Reading mutations in a minibinder against a bacterial DNA-binding protein

The target is a bacterial DNA-binding protein, or possibly one domain of it: MAECLKKADLILNGQAAREEVSDWACEYVAAHDPEVEDENVWEMLVYLSGFDLKDSPDSYLHTTEELREWMQGYK

The starting minibinder is: SNEKRAEEAFAALVIKEALREMEYLLEKNEGKLNKEILEVKDKVVELAKKMLKEKGTEETLKEFISLFDEFVDLIN

Predicted starting complex, target first:
């Protein structure tokens, strides 16, 4: 849980690119046998794995405000 | 279970691939986007957001694929 929240904070602070965090999360989501015990951590990984996606050539699917609100459900 | 997580991972990967193709098609066909195409695109986007947040079911994945196929049919 703490690592996912840390990665999300890095996006919010502008210290990590969305693509970096999504690639990191996708390592767990696409793994054959992911070492993720907590179901809430799994939910966060799936969500973050899609954070680089776009709904149009010039717009991301998820906003940083959406991310901030979503994180409140896990704090 | 591992099967449940495998389904959720597969759904997430399908969504990622579909949205990347949608981005390409929207860019390629910028001058041909009409109201009908954009309405279906909005539905695809809305369902994708929901499925990534709530971890979709097999039924929602089928609905997503149907919506994406409709988008592809309309834009082509």
């Amino acid at each position: 849980m703490a690592e996912c929240l840390k990665k999300a904070d890095l996006i919010l602070n502008g210290q990590a690119a969305r693509e970096e965090v999504s690639d990191w999360a996708c390592e767990y989501v696409a793994a054959h046998d992911p070492e993720v015990e907590d179901e809430n951590v799994w939910e966060m990984l799936v969500y973050l794995s899609g954070f680089d996606l776009k709904d149009s050539p010039d717009s991301y699917l998820h906003t940083t405000e959406e991310l901030r609100e979503w994180m409140q459900g896990y704090k | 279970s591992n099967e449940k997580r495998a389904e959720e991972a597969f759904a997430a990967l399908v969504i990622k691939e579909a949205l990347r193709e949608m981005e390409y098609l929207l860019e390629k066909n910028e001058g041909k986007l009409n109201k009908e195409i954009l309405e279906v695109k909005d539905k695809v986007v809305e369902l994708a957001k929901k499925m990534l947040k709530e971890k979709g079911t097999e039924e929602t994945l089928k609905e997503f694929i149907s919506l994406f196929d409709e988008f592809v049919d309309l834009i082509n």

The structures and binding outcomes here are all predictions, with no experimental measurements behind them.

What happens when the binder takes the mutations K16→L/L52→F? Predicted binding is unchanged, so the starting design stays. Leucine at 16 still touches target L53 but cannot make lysine's salt bridge to target D52 or its hydrogen bond to the S49 backbone. The larger F52 settles against target G50, L53, L61 and H62, which leucine only grazed, while binder K49 loses its salt bridge to target E66. Gains and losses may cancel.

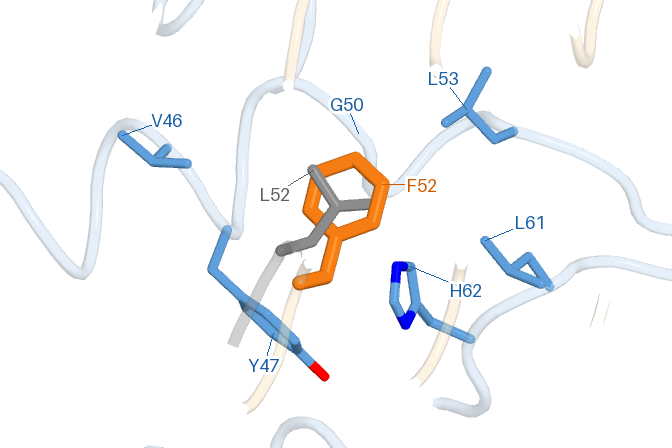
Binder L52→F, with the old side chain gray, the new one orange, and target V46, Y47, G50, L53, L61 and H62 blue. Each close-up shows one of several predicted models, with close polar atoms joined by dashes; the text goes by what most predictions agree on, which may be fewer bonds.

How does R5→E/L13→P fare in the binder's first helix? This candidate is less likely to bind, by the model, and is dropped. It cannot be placed reliably on the target, so any explanation is inference. R5 formed a salt bridge with target E39, which glutamate would tend to repel, and proline at 13 may distort the helix.

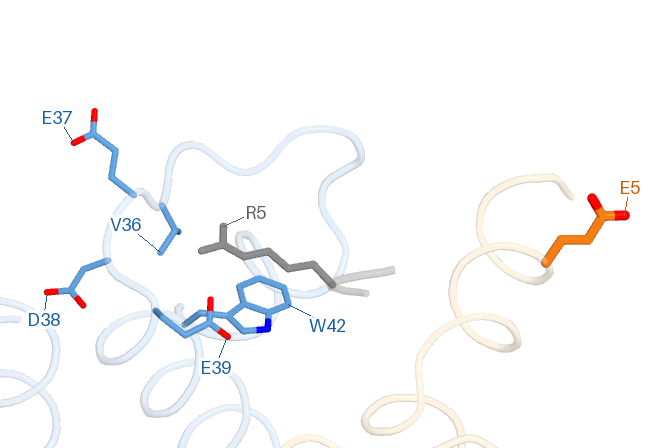
Binder R5→E, overlaid on the earlier design's pose, near target V36, E39 and W42.

What does L26→F/V45→D do? The pair is predicted to be neutral and is not kept. F26 adds target S56 to leucine's contact with P57. In the second helix, D45 reaches target L61 but puts a negative charge beside target D55, a cost perhaps offset by a new salt bridge from binder K41 to that same aspartate.

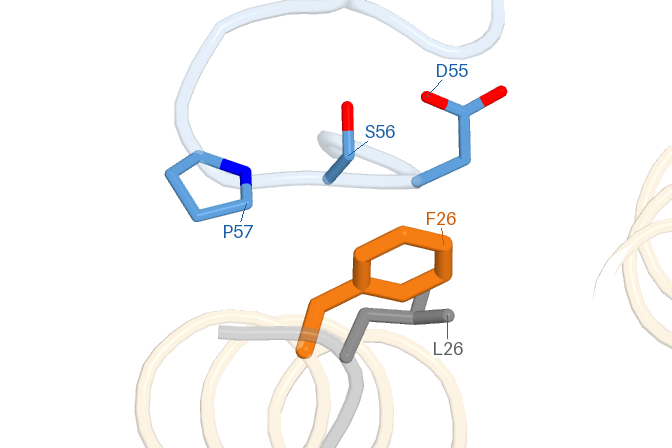
Binder L26→F beside target D55, S56 and P57.

Does E27→Y alone make a difference? The modelled interaction holds steady, and the starting design remains. Glutamate and tyrosine both rest against P57 in a target loop, which suggests that this contact needs neither a charge nor a ring.

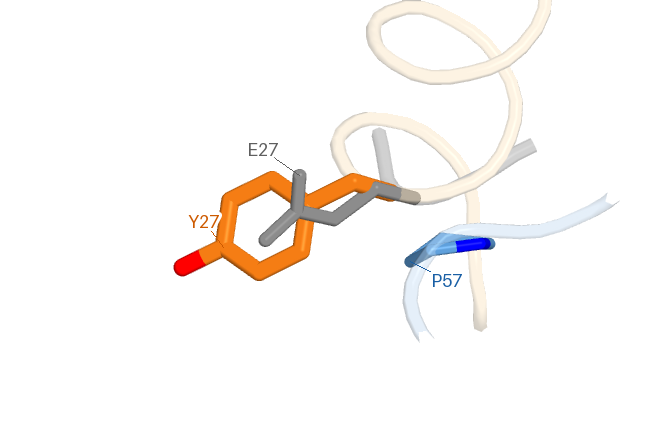
Binder E27→Y next to target P57.

What about K16→L/L19→M, both in the first helix? Predicted binding is about the same, and neither mutation is adopted. L16 again gives up the polar bonds to target S49 and D52, while the longer M19 touches target L61 as well as L53. The lost bonds seem dispensable, or at least replaceable by nonpolar contact.

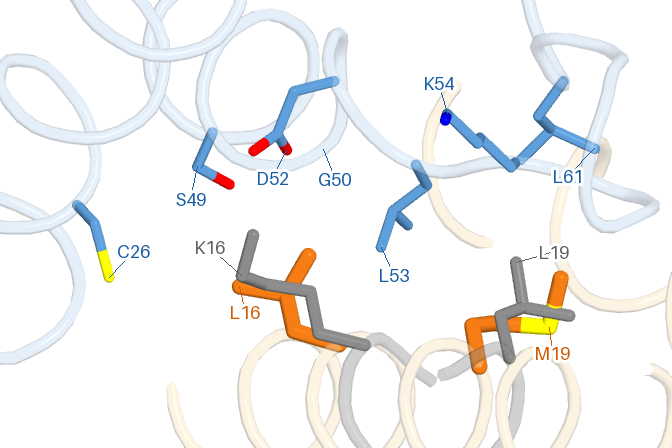
Binder K16→L/L19→M with target S49, D52, L53 and L61.

How does the binder respond to E8→L/L52→Y? By the model it is about as likely to bind as before, so the candidate is set aside. Position 8 trades a hydrogen bond to target W42 for contact with V46, and Y52 lies against target Y47, G50, L53, L61 and H62. On the other side of the balance, binder R5 and K49 lose their salt bridges.

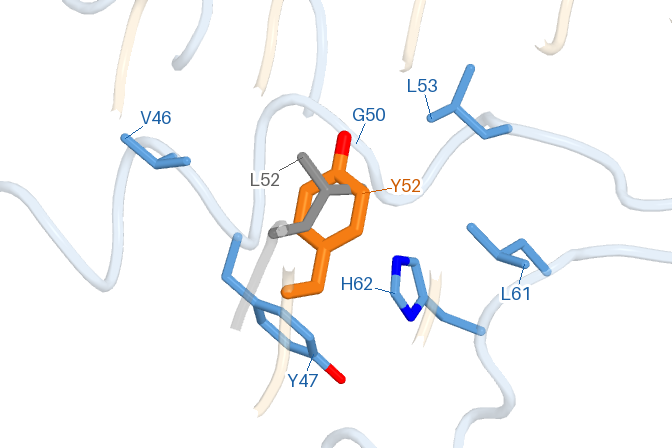
Binder L52→Y among target V46, Y47, G50, L53, L61 and H62.

What follows from V45→A/K53→M in the second helix? Predicted binding is improved, making this the best design so far. M53 keeps lysine's contacts with target Y47 and W70 and adds E66. The small A45 largely withdraws from target D55, and binder K49 gains a hydrogen bond to the backbone of target L61. Uncharged methionine plausibly suits the aromatic rings better than lysine, though either mutation could be responsible.

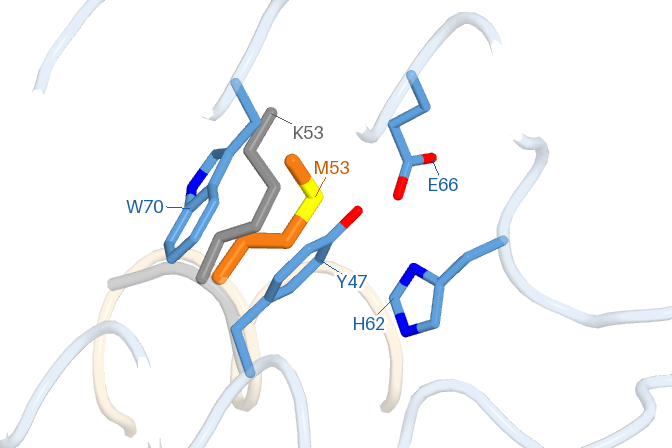
Binder K53→M with target Y47, H62, E66 and W70.

With those mutations carried forward, does K16→R matter? It is predicted to be neutral, and lysine stays. Arginine is also long and positive, and it reproduces the hydrogen bond to the target's S49 backbone, the salt bridge to D52 and the contact with L53.

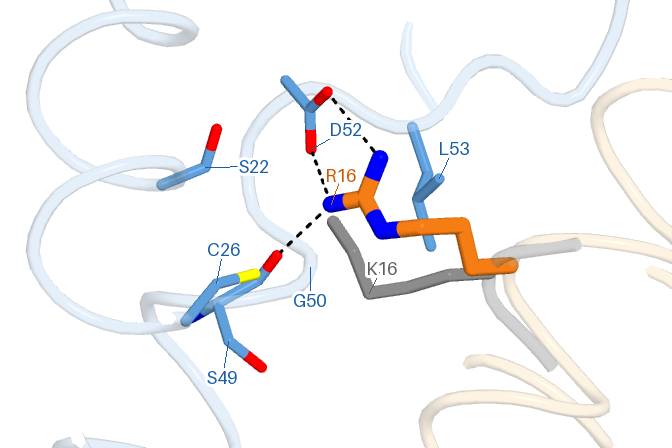
Binder K16→R near target S49, D52 and L53.

Where does E8→V/L26→H lead? Predicted binding is unchanged, as is the best design so far. V8 meets target V46 in place of glutamate's hydrogen bond to W42, and H26 spans target S56 and P57, as phenylalanine did. Broader contact with this loop appears to add little.

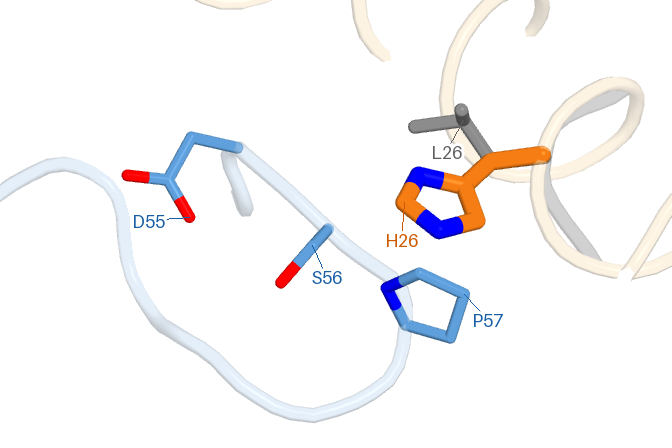
Binder L26→H beside target D55, S56 and P57.

What is the effect of K55→G, in a binder loop? The modelled interaction gets stronger, and the mutation is kept. Lysine had a salt bridge with target E43, whereas glycine makes no lasting contact, so the contacts do not explain the gain. Glycine may let the loop adopt a more comfortable backbone shape.

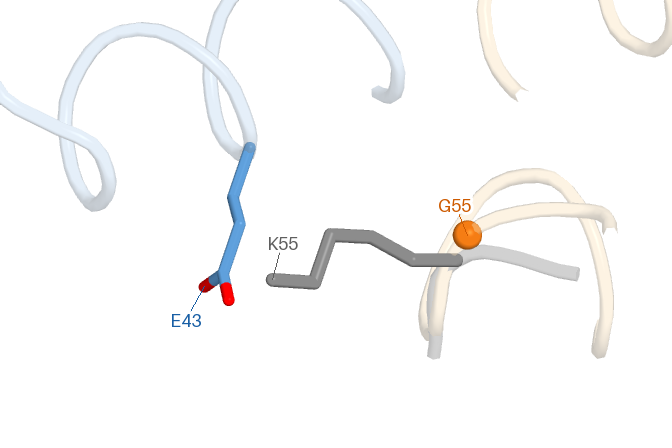
Binder K55→G near target E43.

How does this new design take E8→D/A9→S? Predicted binding is reduced, and the pair is discarded. D8 retains the hydrogen bond to target W42. S9 gains one to the backbone of target V29 but loses alanine's contact with W42, and binder L13 parts from target A30. A polar hydroxyl may sit poorly on this nonpolar patch, although the shorter acid at 8 could also contribute.

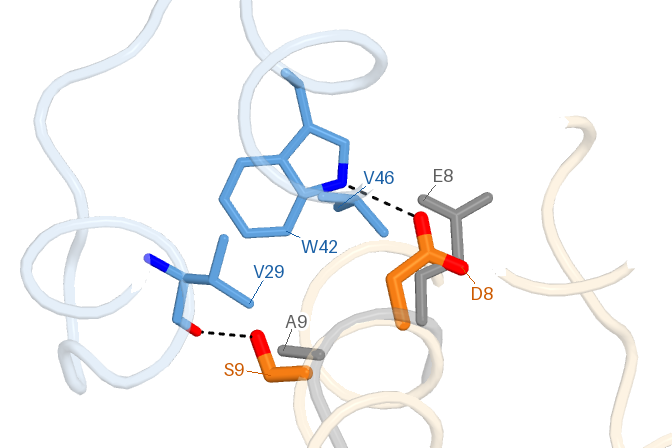
Binder E8→D/A9→S with target V29, W42 and V46.

And L26→Y/K49→L? The combination is predicted to be deleterious and goes no further. Y26 touches target S56 and P57, like the earlier rings there. L49 still meets target L61 but loses lysine's hydrogen bond to that backbone, its contact with H62 and its salt bridge to E66. Since other rings at 26 were tolerated, the loss of K49 is the likelier cause.

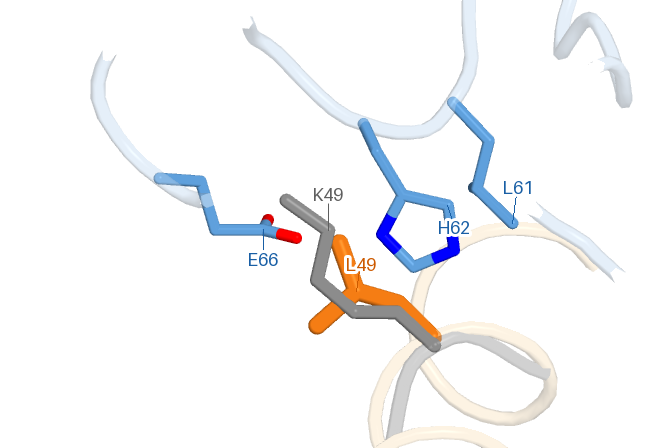
Binder K49→L facing target L61, H62 and E66.

What comes of R5→N/L52→K? The modelled interaction gets much weaker, so neither is retained. The short, neutral N5 still touches target W42 but loses arginine's bonds to E39 and the V36 backbone. K52 hydrogen-bonds to the backbone of target V46, yet brings a charge into the largely nonpolar patch that leucine skimmed, and binder M53 loses target Y47 and E66. Both mutations may be costly.

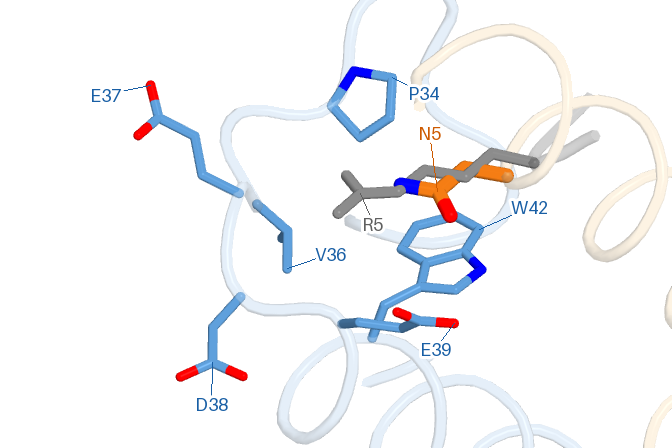
Binder R5→N near target V36, E39 and W42.

What does E8→H/A12→G bring? The model makes this candidate far less likely to bind, and it is dropped. H8 preserves the hydrogen bond to target W42 and adds contact with V46. Glycine gives up alanine's light touch on target V29, V46 and S49, and contacts with target A30, D52 and W70 vanish elsewhere. Such scattered losses could reflect glycine loosening the helix, though its effect is not isolated.

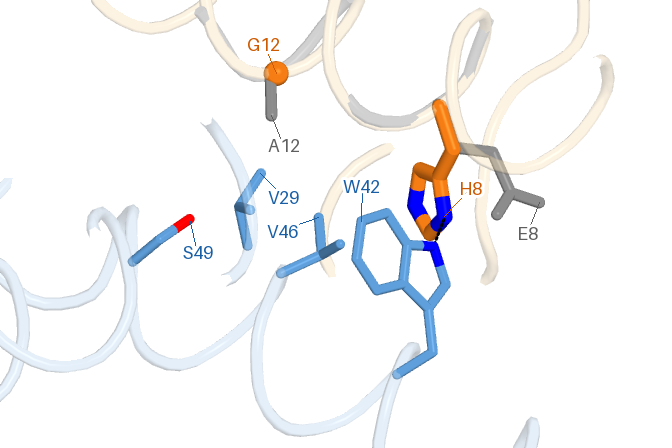
Binder E8→H/A12→G with target V29, W42, V46 and S49.

How does K41→E/K49→Y play out in the second helix? Predicted binding is sharply reduced, and both lysines stay. Y49 lies along target L61, H62 and E66, but its hydrogen bond to E66 replaces a salt bridge, and the bond to the L61 backbone is gone. Position 41 only brushes target D55 either way. Making the binder more negative near these acidic residues may account for the drop.

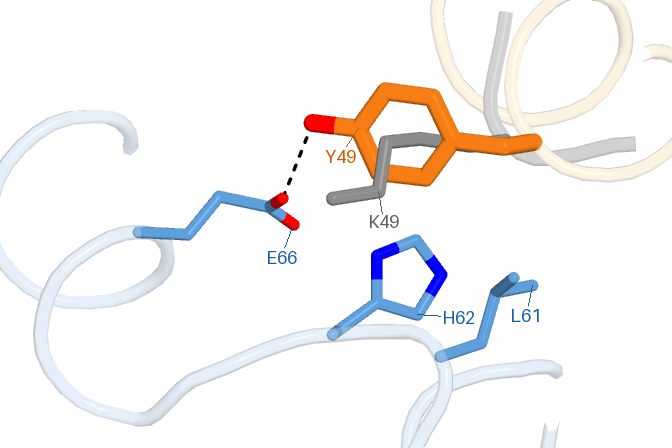
Binder K49→Y facing target L61, H62 and E66.

What if the mutations are R20→I/M53→R? The modelled interaction gets weaker, leaving the best design so far in place. I20 loses arginine's salt bridge to target D52, and R53 holds target Y47 while letting go of E66 and W70. This fits a preference for an uncharged residue at 53, but position 20 may share the blame.

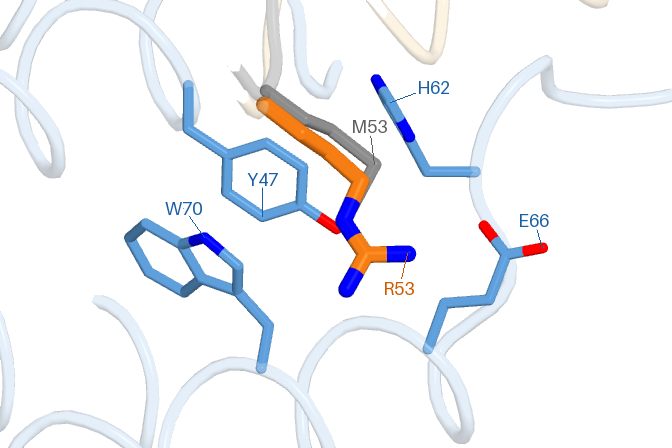
Binder M53→R with target Y47, H62, E66 and W70.

How does E8→R/L13→H compare? It is predicted to be deleterious and is passed over. R8 exchanges the hydrogen bond to target W42 for a salt bridge with E43 and contact with V46. The more polar H13 loses leucine's hold on target A30, and binder K16 separates from target D52. The new salt bridge apparently does not make up for the losses.

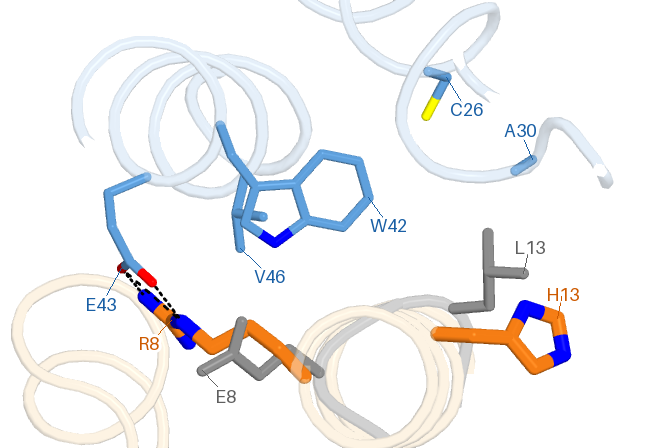
Binder E8→R/L13→H near target A30, W42, E43 and V46.

What results from E17→P/L52→Y? The pair is predicted to be beneficial and is kept. Y52 presses against target V46, G50 and L53, where leucine made only glancing contact, and binder L19 gains target L61. Position 17, in the first helix, has no stable target contact before or after. Better filling by tyrosine is plausible, but rings at 52 appeared in neutral candidates earlier, so the proline or the other differences between these designs may matter too.

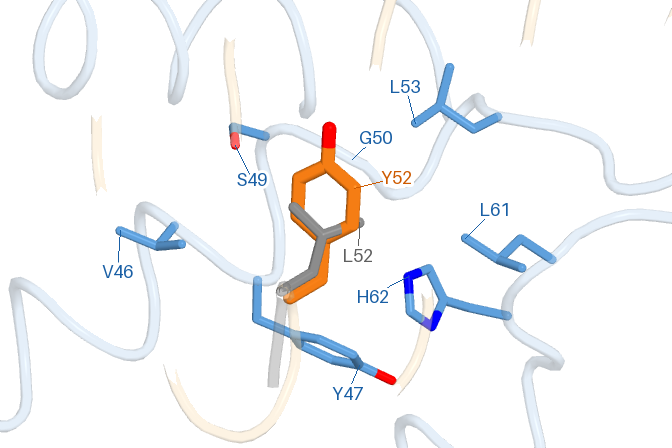
Binder L52→Y among target V46, Y47, S49, G50, L53, L61 and H62.

The best design overall carries E17→P/V45→A/L52→Y/K53→M/K55→G. Its interface is modelled with confidence, and its predicted binding is greatly improved over the start. Its sequence is: SNEKRAEEAFAALVIKPALREMEYLLEKNEGKLNKEILEVKDKVAELAKKMYMEGGTEETLKEFISLFDEFVDLIN

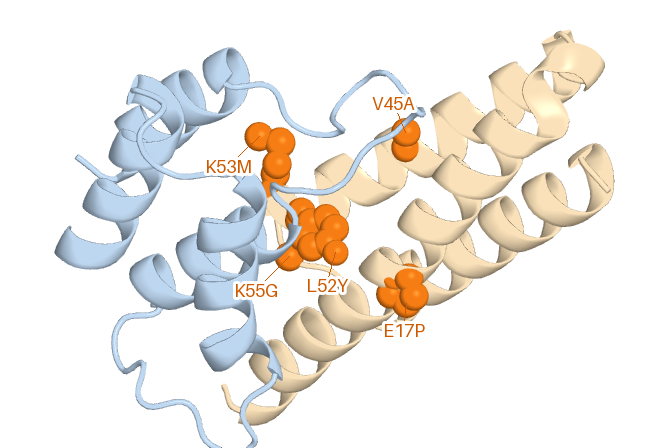
The whole final complex, with the target pale blue, the binder pale orange and side chains that differ from the start as orange spheres.

For this target, the predictions favor nonpolar contacts flanked by positive charges. On the binder's first helix, small A9 meets target V29 and W42, L13 meets A30, and L19 meets L53 and L61. On the second, aromatic Y52 covers target V46, G50 and L53, while uncharged M53 lies against Y47 and W70. Long, positive R5 and K49 each pair with a target acid, E39 and E66 respectively, and also hydrogen-bond to the target backbone. Binder K16 and R20 pair with target D52, although position 16 tolerates substitution, as do 26 and 27. Glycine is favored over lysine at loop position 55, the only gain traced to a single mutation.

The predictions disfavor candidates that replace binder R5 or K49, put a positive charge at 52 or 53, make 9 or 13 polar, or place glycine at 12 or proline at 13. Each of these cautions comes from paired mutations, so the share owed to any one position remains uncertain.